How does a small protein hold on to a surface that mixes positive charge with exposed greasy groups? This site on a bacterial DUF4304 domain-containing protein presents lysines and arginines, a tyrosine ring, and a stretch of open backbone with hydrophobic side chains beside it. The 65-residue binder meets it with an acidic N-terminal tail, a helix and a strand.

Target sequence: MDKKTVETLFGKALAPRGFKKKGTTWYREAQGLLQVVNLQKSSWGASFYVNLAFVPEGMSVEGMPRPKEYQCPIRIRLTSAYPDKKALIERLLRYEDVEMSDEQRTAGIEGMFHDMVLPFMDRLQTVDDLKRAIEGGTFHNASVILVARKHLGLPPP

Starting binder: DEDEDEDEDELLSEKEREELKKVQAIDDFIEENFDADSYEIEVDDNGTVTGTVWKDGKIEFKIVL

A model of the two together, with the target as the first chain:
Amino acid sequence: MDKKTVETLFGKALAPRGFKKKGTTWYREAQGLLQVVNLQKSSWGASFYVNLAFVPEGMSVEGMPRPKEYQCPIRIRLTSAYPDKKALIERLLRYEDVEMSDEQRTAGIEGMFHDMVLPFMDRLQTVDDLKRAIEGGTFHNASVILVARKHLGLPPP
Amino acid sequence: DEDEDEDEDELLSEKEREELKKVQAIDDFIEENFDADSYEIEVDDNGTVTGTVWKDGKIEFKIVL
């Protein structure tokens, strides 16, 4: 499977859910926060990472309505959000690996959206949802800057 | 009508491209080698990237690129 086919599968899954594409990043306005899904090309070979990010209202980055994913104050890789699925996610996203057929990879990526990406984003649609998730340890092994914690009324880690 | 670019890098300035590579390197290092309670990656105005790893209520270490 080639890189473009993976990007197309992402767009097919995300566009019906109200995400808008810019490059290989998709953005959706939720309730008082911006949701971000990013498809990151690995520097190690023909593979991707899936990054999820959140920008609470009032934390505009550089005055941009669509910040780059790496600029977002709250960021998590899909493999950190679902650590028990890490091997599966990585296998799906090694898109040139012939051990998996294109049909199997397509179905697996669609399942990754249905069971992991979309439920994760749909559970975090308000600032209060995000605050409770951080308090509850959902953002374990994930990037949450101190300014974001202060903005949400959270203590330091 | 949408941007059909194939690569996020094509939308980045040179400064942003350098910052992204540093952020990705720190993300990769932390995720592959640690089980942090939380971390933070911050980019300053000079393009310096600092990663801070938190464990057990303390800063475990920092990485500066």
């Amino acid at each position: 499977m080639d890189k473009k086919t993976v990007e197309t599968l992402f767009g097919k899954a995300l566009a019906p859910r109200g995400f808008k594409k810019k490059g290989t990043t998709w953005y959706r306005e939720a309730q008082g926060l911006l949701q971000v899904v990013n498809l990151q090309k690995s520097s190690w070979g023909a593979s991707f990472y899936v990054n999820l990010a959140f920008v609470p209202e009032g934390m505009s980055v550089e005055g941009m309505p669509r910040p780059k994913e790496y600029q977002c104050p709250i960021r998590i890789r899909l493999t950190s959000a679902y650590p028990d699925k890490k091997a599966l996610i990585e296998r799906l996203l090694r898109y040139e690996d012939v051990e998996m057929s294109d049909e199997q990879r397509t179905a697996g990526i669609e399942g990754m959206f249905h069971d992991m990406v979309l439920p994760f984003m749909d559970r975090l649609q308000t600032v209060d949802d995000l605050k409770r998730a951080i308090e509850g340890g959902t953002f374990h092994n994930a990037s949450v800057i101190l300014v974001a914690r202060k903005h949400l009324g959270l203590p330091p880690p | 009508d949408e941007d059909e670019d194939e690569d996020e890098d094509e939308l980045l300035s040179e400064k942003e491209r350098e910052e992204l590579k540093k952020v990705q390197a720190i993300d990769d290092f932390i995720e592959e080698n640690f089980d942090a309670d939380s971390y933070e990656i911050e980019v300053d105005d000079n393009g310096t990237v600092t990663g801070t790893v938190w464990k057990d209520g303390k800063i475990e270490f920092k990485i500066v690129l």

Every structure and binding outcome here is a computational prediction, not a measurement. Each mutant carries several edits to the binder, so none can take sole credit or blame. Each is compared with the baseline, the best design up to that point.

Q: Is the E6N, E16R, D27F mutant predicted to be a poorer binder than the baseline?

A: Yes, a far poorer one, with no reliable docked structure. The binder's helix gives up the salt bridge from Asp27 to the target's Arg75, which phenylalanine cannot make. Arg16 also puts positive charge where glutamate lay near the target's Lys68. Both plausibly hurt.

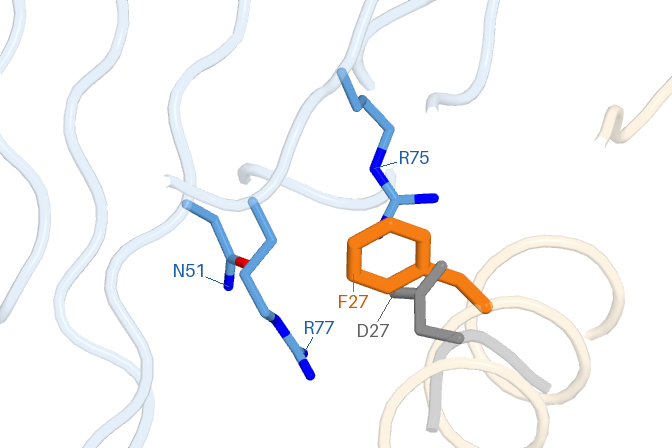
D27F, with the old side chain gray, the new one orange, and the target's Asn51, Arg75 and Arg77 blue. Only one of the repeated predictions is pictured each time, with dashes for its possible hydrogen bonds; the discussion ignores those that don't recur across predictions.

Q: Are E6P, E16K, A36I and E42Q likely to make the binder stickier?

A: No, likely less sticky. The binder's Lys16 finds the target's Glu62, and its loop residue Ile36 rests against the target's Asn141. However, Gln42 loses the strand's contact with the target's Ile145, and the tail, now containing Pro6, lets go at the target's Lys21, Lys22 and Thr24. The losses seem to outweigh the gains.

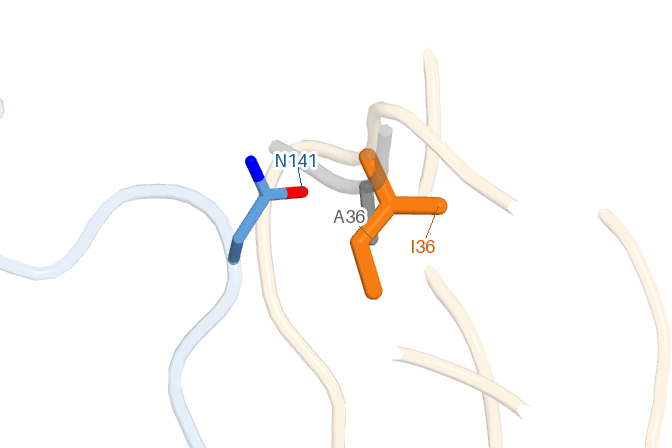
A36I beside the target's Asn141.

Q: Do D3E, E19K, Q24L and G57D damage predicted binding?

A: They do, severely. The binder's Glu19 both hydrogen-bonds to and lies against the target's Tyr70, whereas lysine hardly reaches it. Leu24 keeps the helix's contact with the target's Gln40, and Asp57 stays peripheral. Tail contacts also fall away, including the backbone bond from position 3 to the target's Lys21.

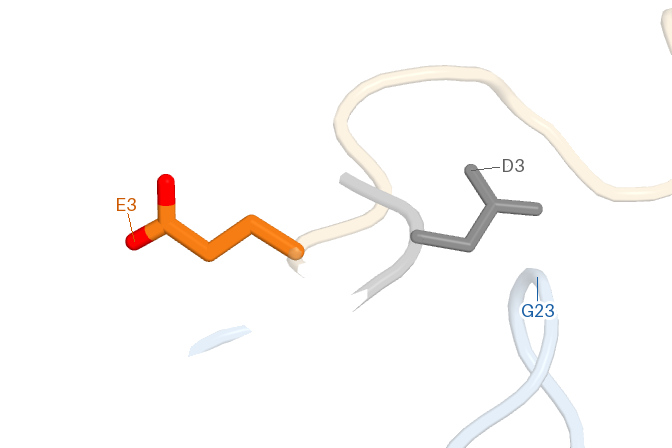
D3E beside the target's Gly23.

Q: If E4R, D5E and E16W were made, would predicted binding suffer?

A: Yes, greatly, and no dependable complex emerges. All three original residues only graze the target, so contacts explain little. Removing two acids and adding an arginine may suit the target's nearby Lys21 and Lys68 poorly.

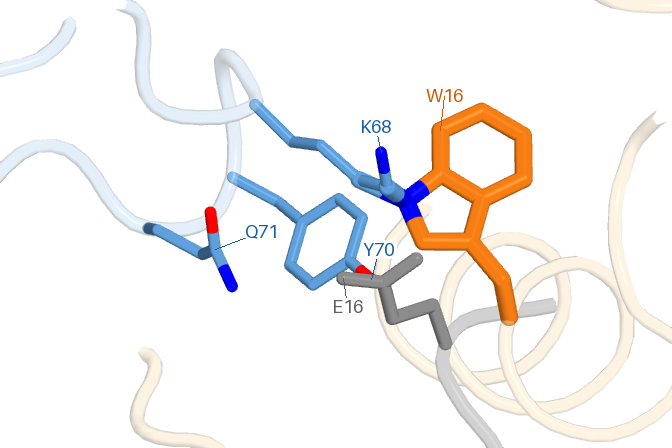
E16W with the target's Lys68, Tyr70 and Gln71.

Q: Is predicted binding preserved, improved or reduced following E8K, D27G and E42Q?

A: Sharply reduced. The binder's Glu8 ties the tail to the target's Thr24 and Thr25 through hydrogen bonds, which a lysine side chain cannot accept. Gly27 gives up the bridge to the target's Arg75 and may loosen the helix, while Gln42 only brushes the target's Ile145.

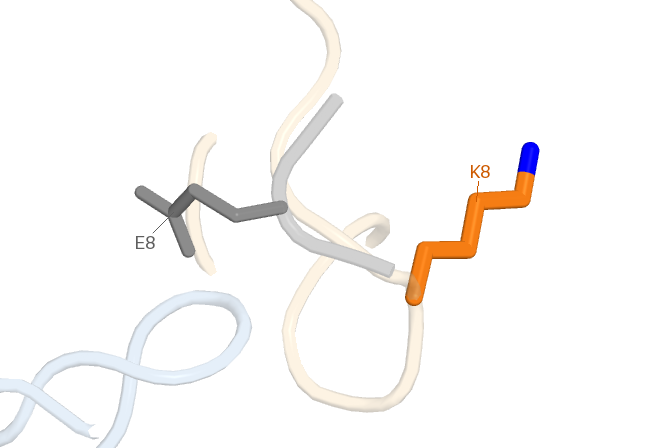
E8K, with the old binder laid onto the new pose and no target residue near enough to draw.

Q: True or false: the E6L, E19A, Y39L, I41V mutant would outperform the baseline?

A: False, it is predicted to underperform. The binder's Ala19 is too short to hold the target's Tyr70. On the strand, Leu39 keeps the backbone pairing but loses tyrosine's contact with the target's Asn141, and Val41 stays bonded to the target's Ser143. New helix contacts with the target's Tyr49 apparently fail to compensate.

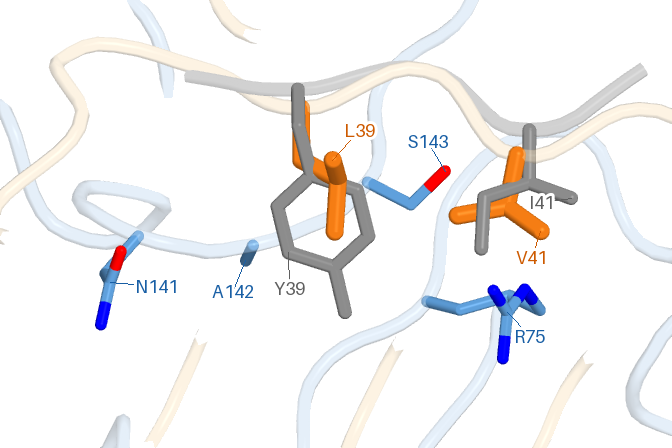
Y39L and I41V with the target's Arg75, Asn141, Ala142 and Ser143.

Q: Is the D5S, E8D, V23A, D37A mutant a poorer binder in the predictions?

A: Yes, much poorer, and its placement is uncertain. The binder's Asp8 keeps the charge but may be too short to reach the target's Thr24 and Thr25. Ala23 offers less surface than valine to the target's Tyr70. The two replaced aspartates had only marginal contacts.

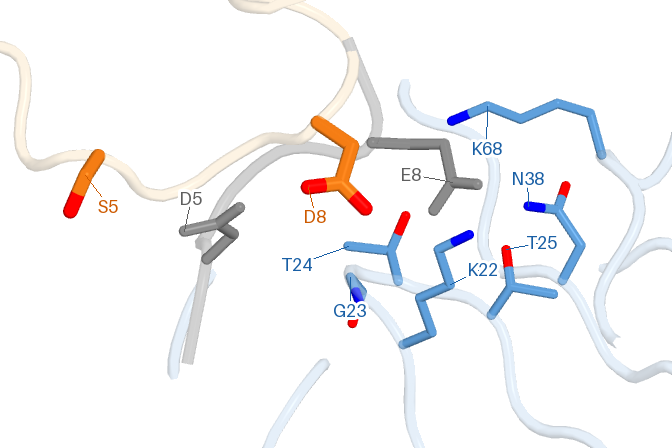
E8D and D5S with target residues including Lys22, Thr24 and Thr25.

Q: Are D1S, L20Y and Q24H likely to make the binder stickier?

A: Yes, likely stickier, and all three edits enter the baseline. On the binder's helix, Tyr20 takes over leucine's place against the target's Tyr70, offering a ring to a ring. His24 keeps the contact with the target's Gln40 and adds a hydrogen bond to its Glu69. Position 1 makes no lasting contact either way, so the helix edits are the likelier cause.

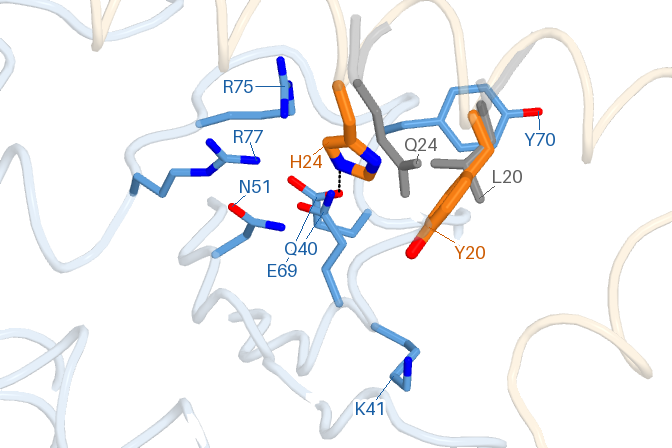
Q24H and L20Y with target residues including Gln40, Glu69 and Tyr70.

Q: Do D7P, E32A and I41V damage predicted binding?

A: They don't; it is about the same, and the baseline stays. The binder's Asp7 bridged to the target's Lys3 and Lys4 but sat near its Glu7. Likewise, the binder's Glu32 bridged to the target's Lys86 but sat near its Glu90. Removing each acid may cancel attraction and repulsion together. Val41 keeps its backbone bond.

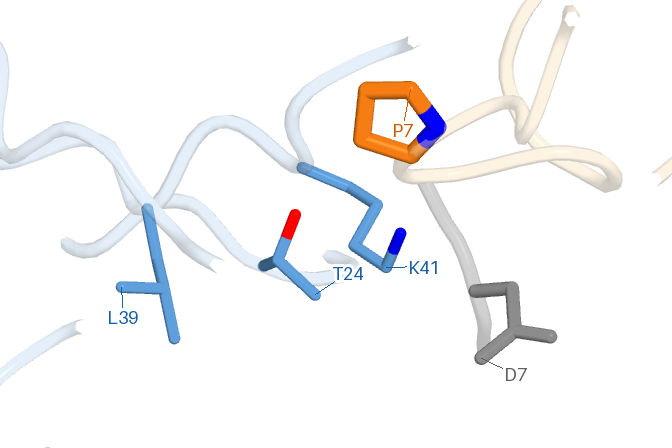
D7P, with the old binder laid onto the new pose, and the target's Thr24, Leu39 and Lys41.

Q: If E16V, E31N and Y39N were made, would predicted binding suffer?

A: Yes, heavily, leaving no trustworthy docked model. In this baseline, the binder's Glu16 pairs with the target's Lys68, and its Glu31 with the target's Arg77 and Lys86. Both charges disappear, along with the binder's Tyr39 ring, which covered the target's Asn141 to Ser143. Any of these losses could contribute.

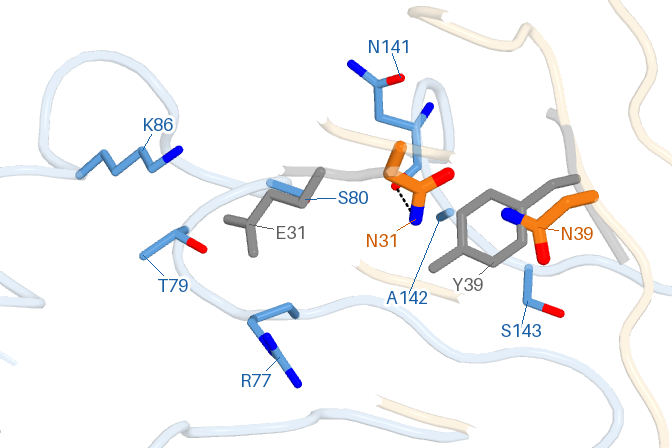
Y39N and E31N with target residues including Arg77, Lys86 and Asn141.

Q: Is predicted binding preserved, improved or reduced following L12M, I41V and E42L?

A: Improved, and this mutant becomes the baseline. The binder's Leu42 settles against the target's Ile145, which glutamate only skimmed in the preceding baseline. That hydrophobic match is the likeliest gain, since Met12 and Val41 simply retain contacts with the target's Lys68 and Ser143. The improvement comes even though the binder's Glu16 and Glu32 lose their salt bridges.

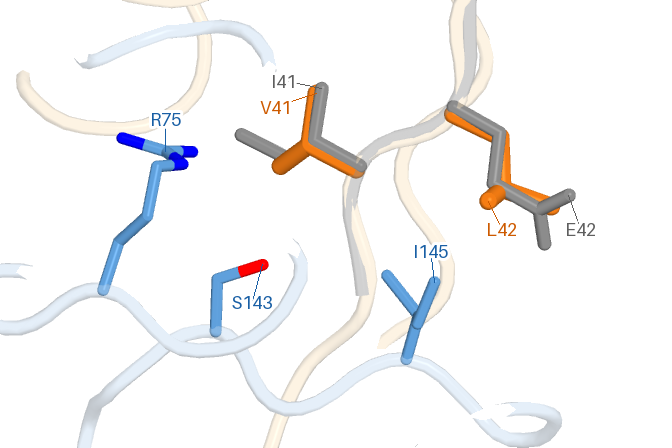
I41V and E42L with the target's Arg75, Ser143 and Ile145.

Q: True or false: the E6H, D28E, W54L mutant would outperform the baseline?

A: False, it is expected to bind less well. The binder's Asp28 bridges to the target's Arg77, but the longer glutamate does not, suggesting that geometry matters as well as charge. On the second strand, the binder's Trp54 spans the target's Leu146 and Pro157, while leucine reaches only the proline. His6 remains marginal.

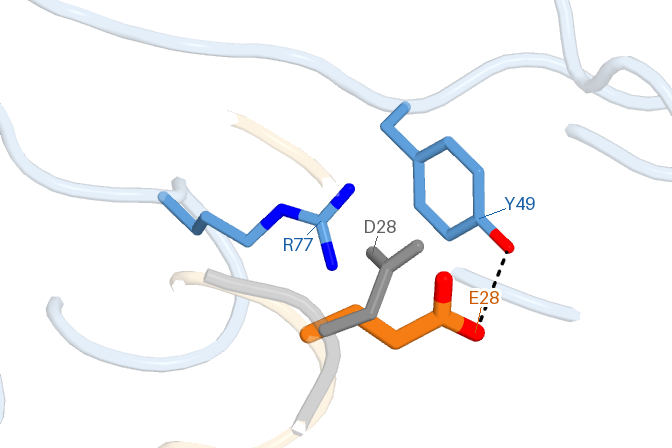
D28E with the target's Tyr49 and Arg77.

Q: Is the E6N, D7P, E31L, K62I mutant predicted to be a poorer binder?

A: No, a better one, and all four edits are kept. The binder's Leu31 lies against the target's Arg77 and Asn141. It surrenders glutamate's salt bridges but escapes the target's nearby Glu90, which may be a good trade. In the tail, Pro7 rests on the target's Thr24, while Asn6 and the distant Ile62 add little contact. The binder's Glu16 also regains its bridge to the target's Lys68.

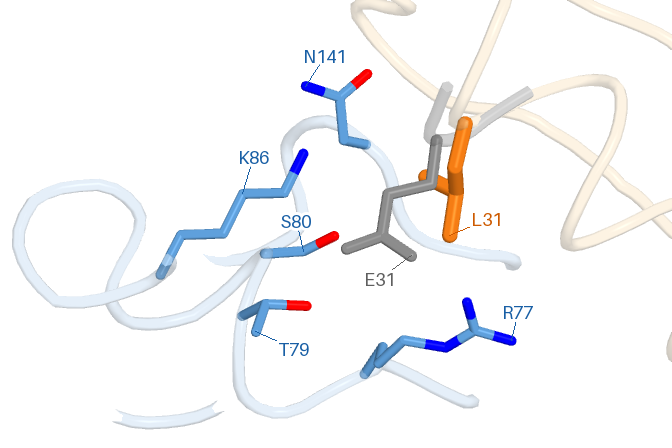
E31L with target residues including Arg77, Lys86 and Asn141.

Q: Are D5H, E8I, E19D and L31D likely to make the binder stickier?

A: No, likely less sticky. The binder's Asp31 restores bridges to the target's Arg77 and Lys86, but also the like-charge encounter with its Glu90. Ile8 cannot make glutamate's hydrogen bonds to the target's threonines, and His5 loses a backbone bond to the target's Lys3. The shorter Asp19 touches the target's Tyr70 without hydrogen-bonding to it.

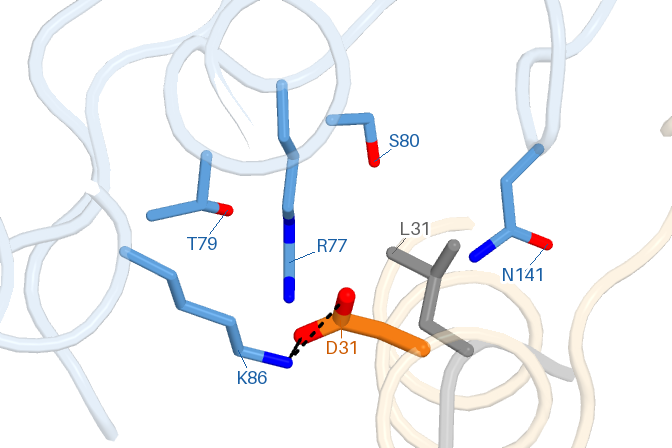
L31D with target residues including Arg77, Lys86 and Asn141.

Q: Do D3P, E16K and L31A damage predicted binding?

A: They do; it suffers. The binder's Lys16 swaps the target's Lys68 for its Glu62, and the tail, now containing Pro3, loses Glu8's hold on the target's Thr24. Ala31 is too small to fill leucine's place, which suggests that this position benefits from bulk as well as neutrality.

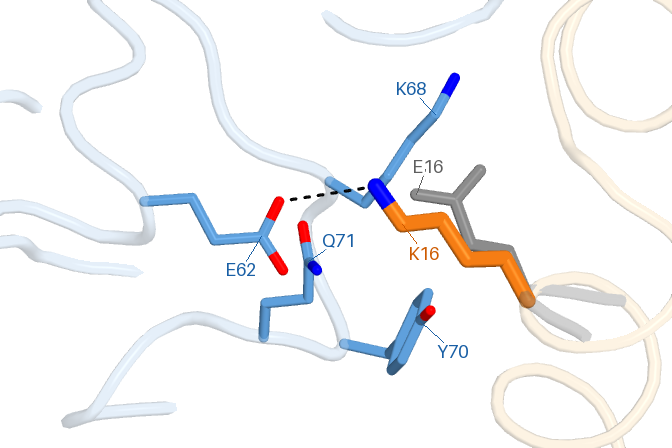
E16K with the target's Glu62, Lys68, Tyr70 and Gln71.

Q: If D3P, V23I, D37L and V41T were made, would predicted binding suffer?

A: Yes, considerably. The binder's Thr41 loses the backbone bond to the target's Ser143 that both isoleucine and valine made, so a polar group may unsettle the strand. The binder's Glu16 also loses its salt bridge. Ile23 still meets the target's Tyr70, and positions 3 and 37 were marginal, so contacts only partly explain so large a drop.

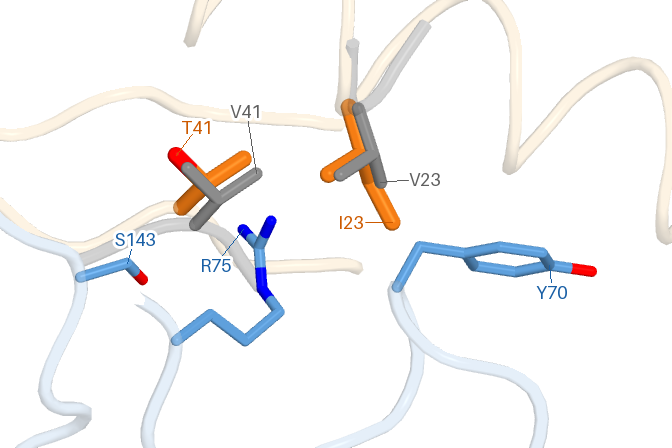
V41T and V23I with the target's Tyr70, Arg75 and Ser143.

Q: Is predicted binding preserved, improved or reduced following E19N, D35N, D37I and E40D?

A: Greatly reduced. The binder's Glu40 lies along the target's Ile145 and Leu146 and hydrogen-bonds to the latter's backbone, whereas the shorter aspartate keeps only the Ile145 contact. Asn19 loses the hydrogen bond to the target's Tyr70, and Asn35 those to the target's His140 and Asn141. A new backbone bond from Ile37 to that asparagine seems poor compensation.

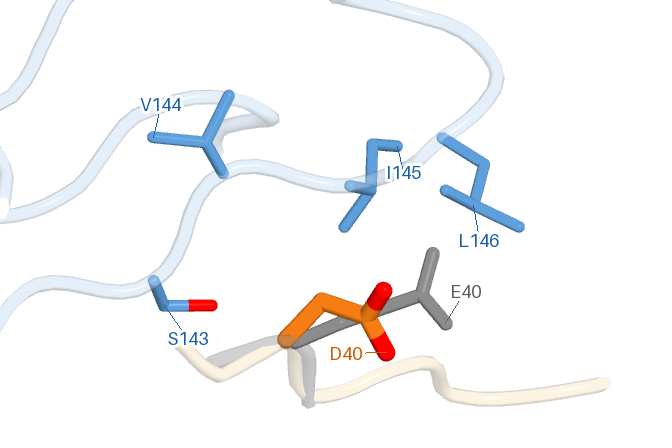
E40D with the target's Ser143, Val144, Ile145 and Leu146.

Q: True or false: the D5A, E19V, Y39T, E40T mutant would outperform the baseline?

A: False, it is predicted to fall far behind. The binder's Thr39 keeps the backbone pairing and adds hydrogen bonds, but lacks tyrosine's broad covering surface. Thr40 and Val19 still touch the target, yet lose their hydrogen bonds to its Leu146 and Tyr70 respectively. Ala5 keeps its backbone bond. Strand pairing alone appears insufficient.

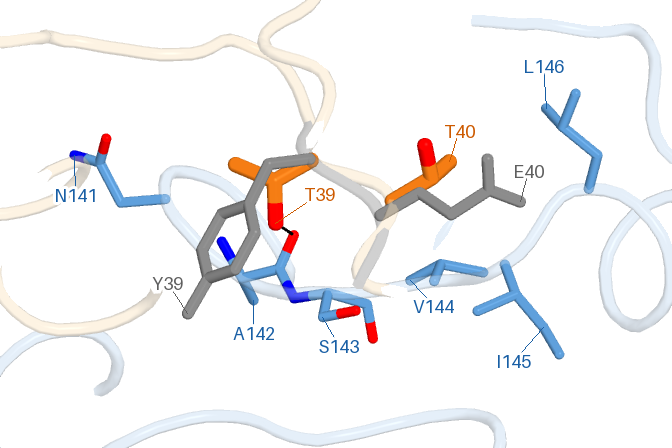
Y39T and E40T with the target's Asn141 through Leu146.

The best design overall carries D1S, E6N, D7P, L12M, L20Y, Q24H, E31L, I41V, E42L and K62I. It is predicted to bind far better than the start, with a confidently modelled interface.

Final binder: SEDEDNPEDELMSEKEREEYKKVHAIDDFILENFDADSYEVLVDDNGTVTGTVWKDGKIEFIIVL

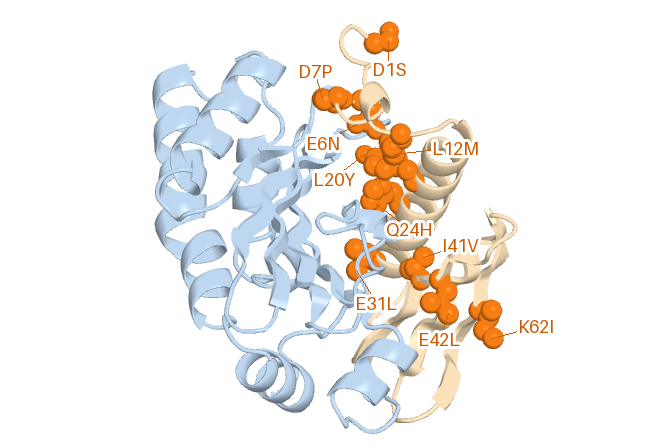
The whole final complex, with the target pale blue, the binder pale orange and the side chains that differ from the start as orange spheres.

The predictions favor a binder strand paired with the target's Ala142 to Val144. That strand does best with a broad ring at 39, a long acid at 40, valine or isoleucine at 41, and leucine at 42 against the target's Ile145. Nearby, the binder's Asp35 bonds to the target's His140 and Asn141, and its Trp54 covers the target's Leu146 and Pro157.

On the binder's helix, they favor Glu19, Tyr20 and Val23 around the target's Tyr70, and His24 toward the target's Glu69. Acids suit binder positions 16, 27 and 28, facing the target's Lys68, Arg75 and Arg77, and the tail's Glu8 suits the target's Thr24 and Thr25. At binder position 31, near the target's mixed charges, leucine is preferred.

Although no edit is tested alone, the predictions argue against reversing those acids' charges, changing their reach, shrinking the binder's Tyr39 or Trp54, or making its position 41 polar.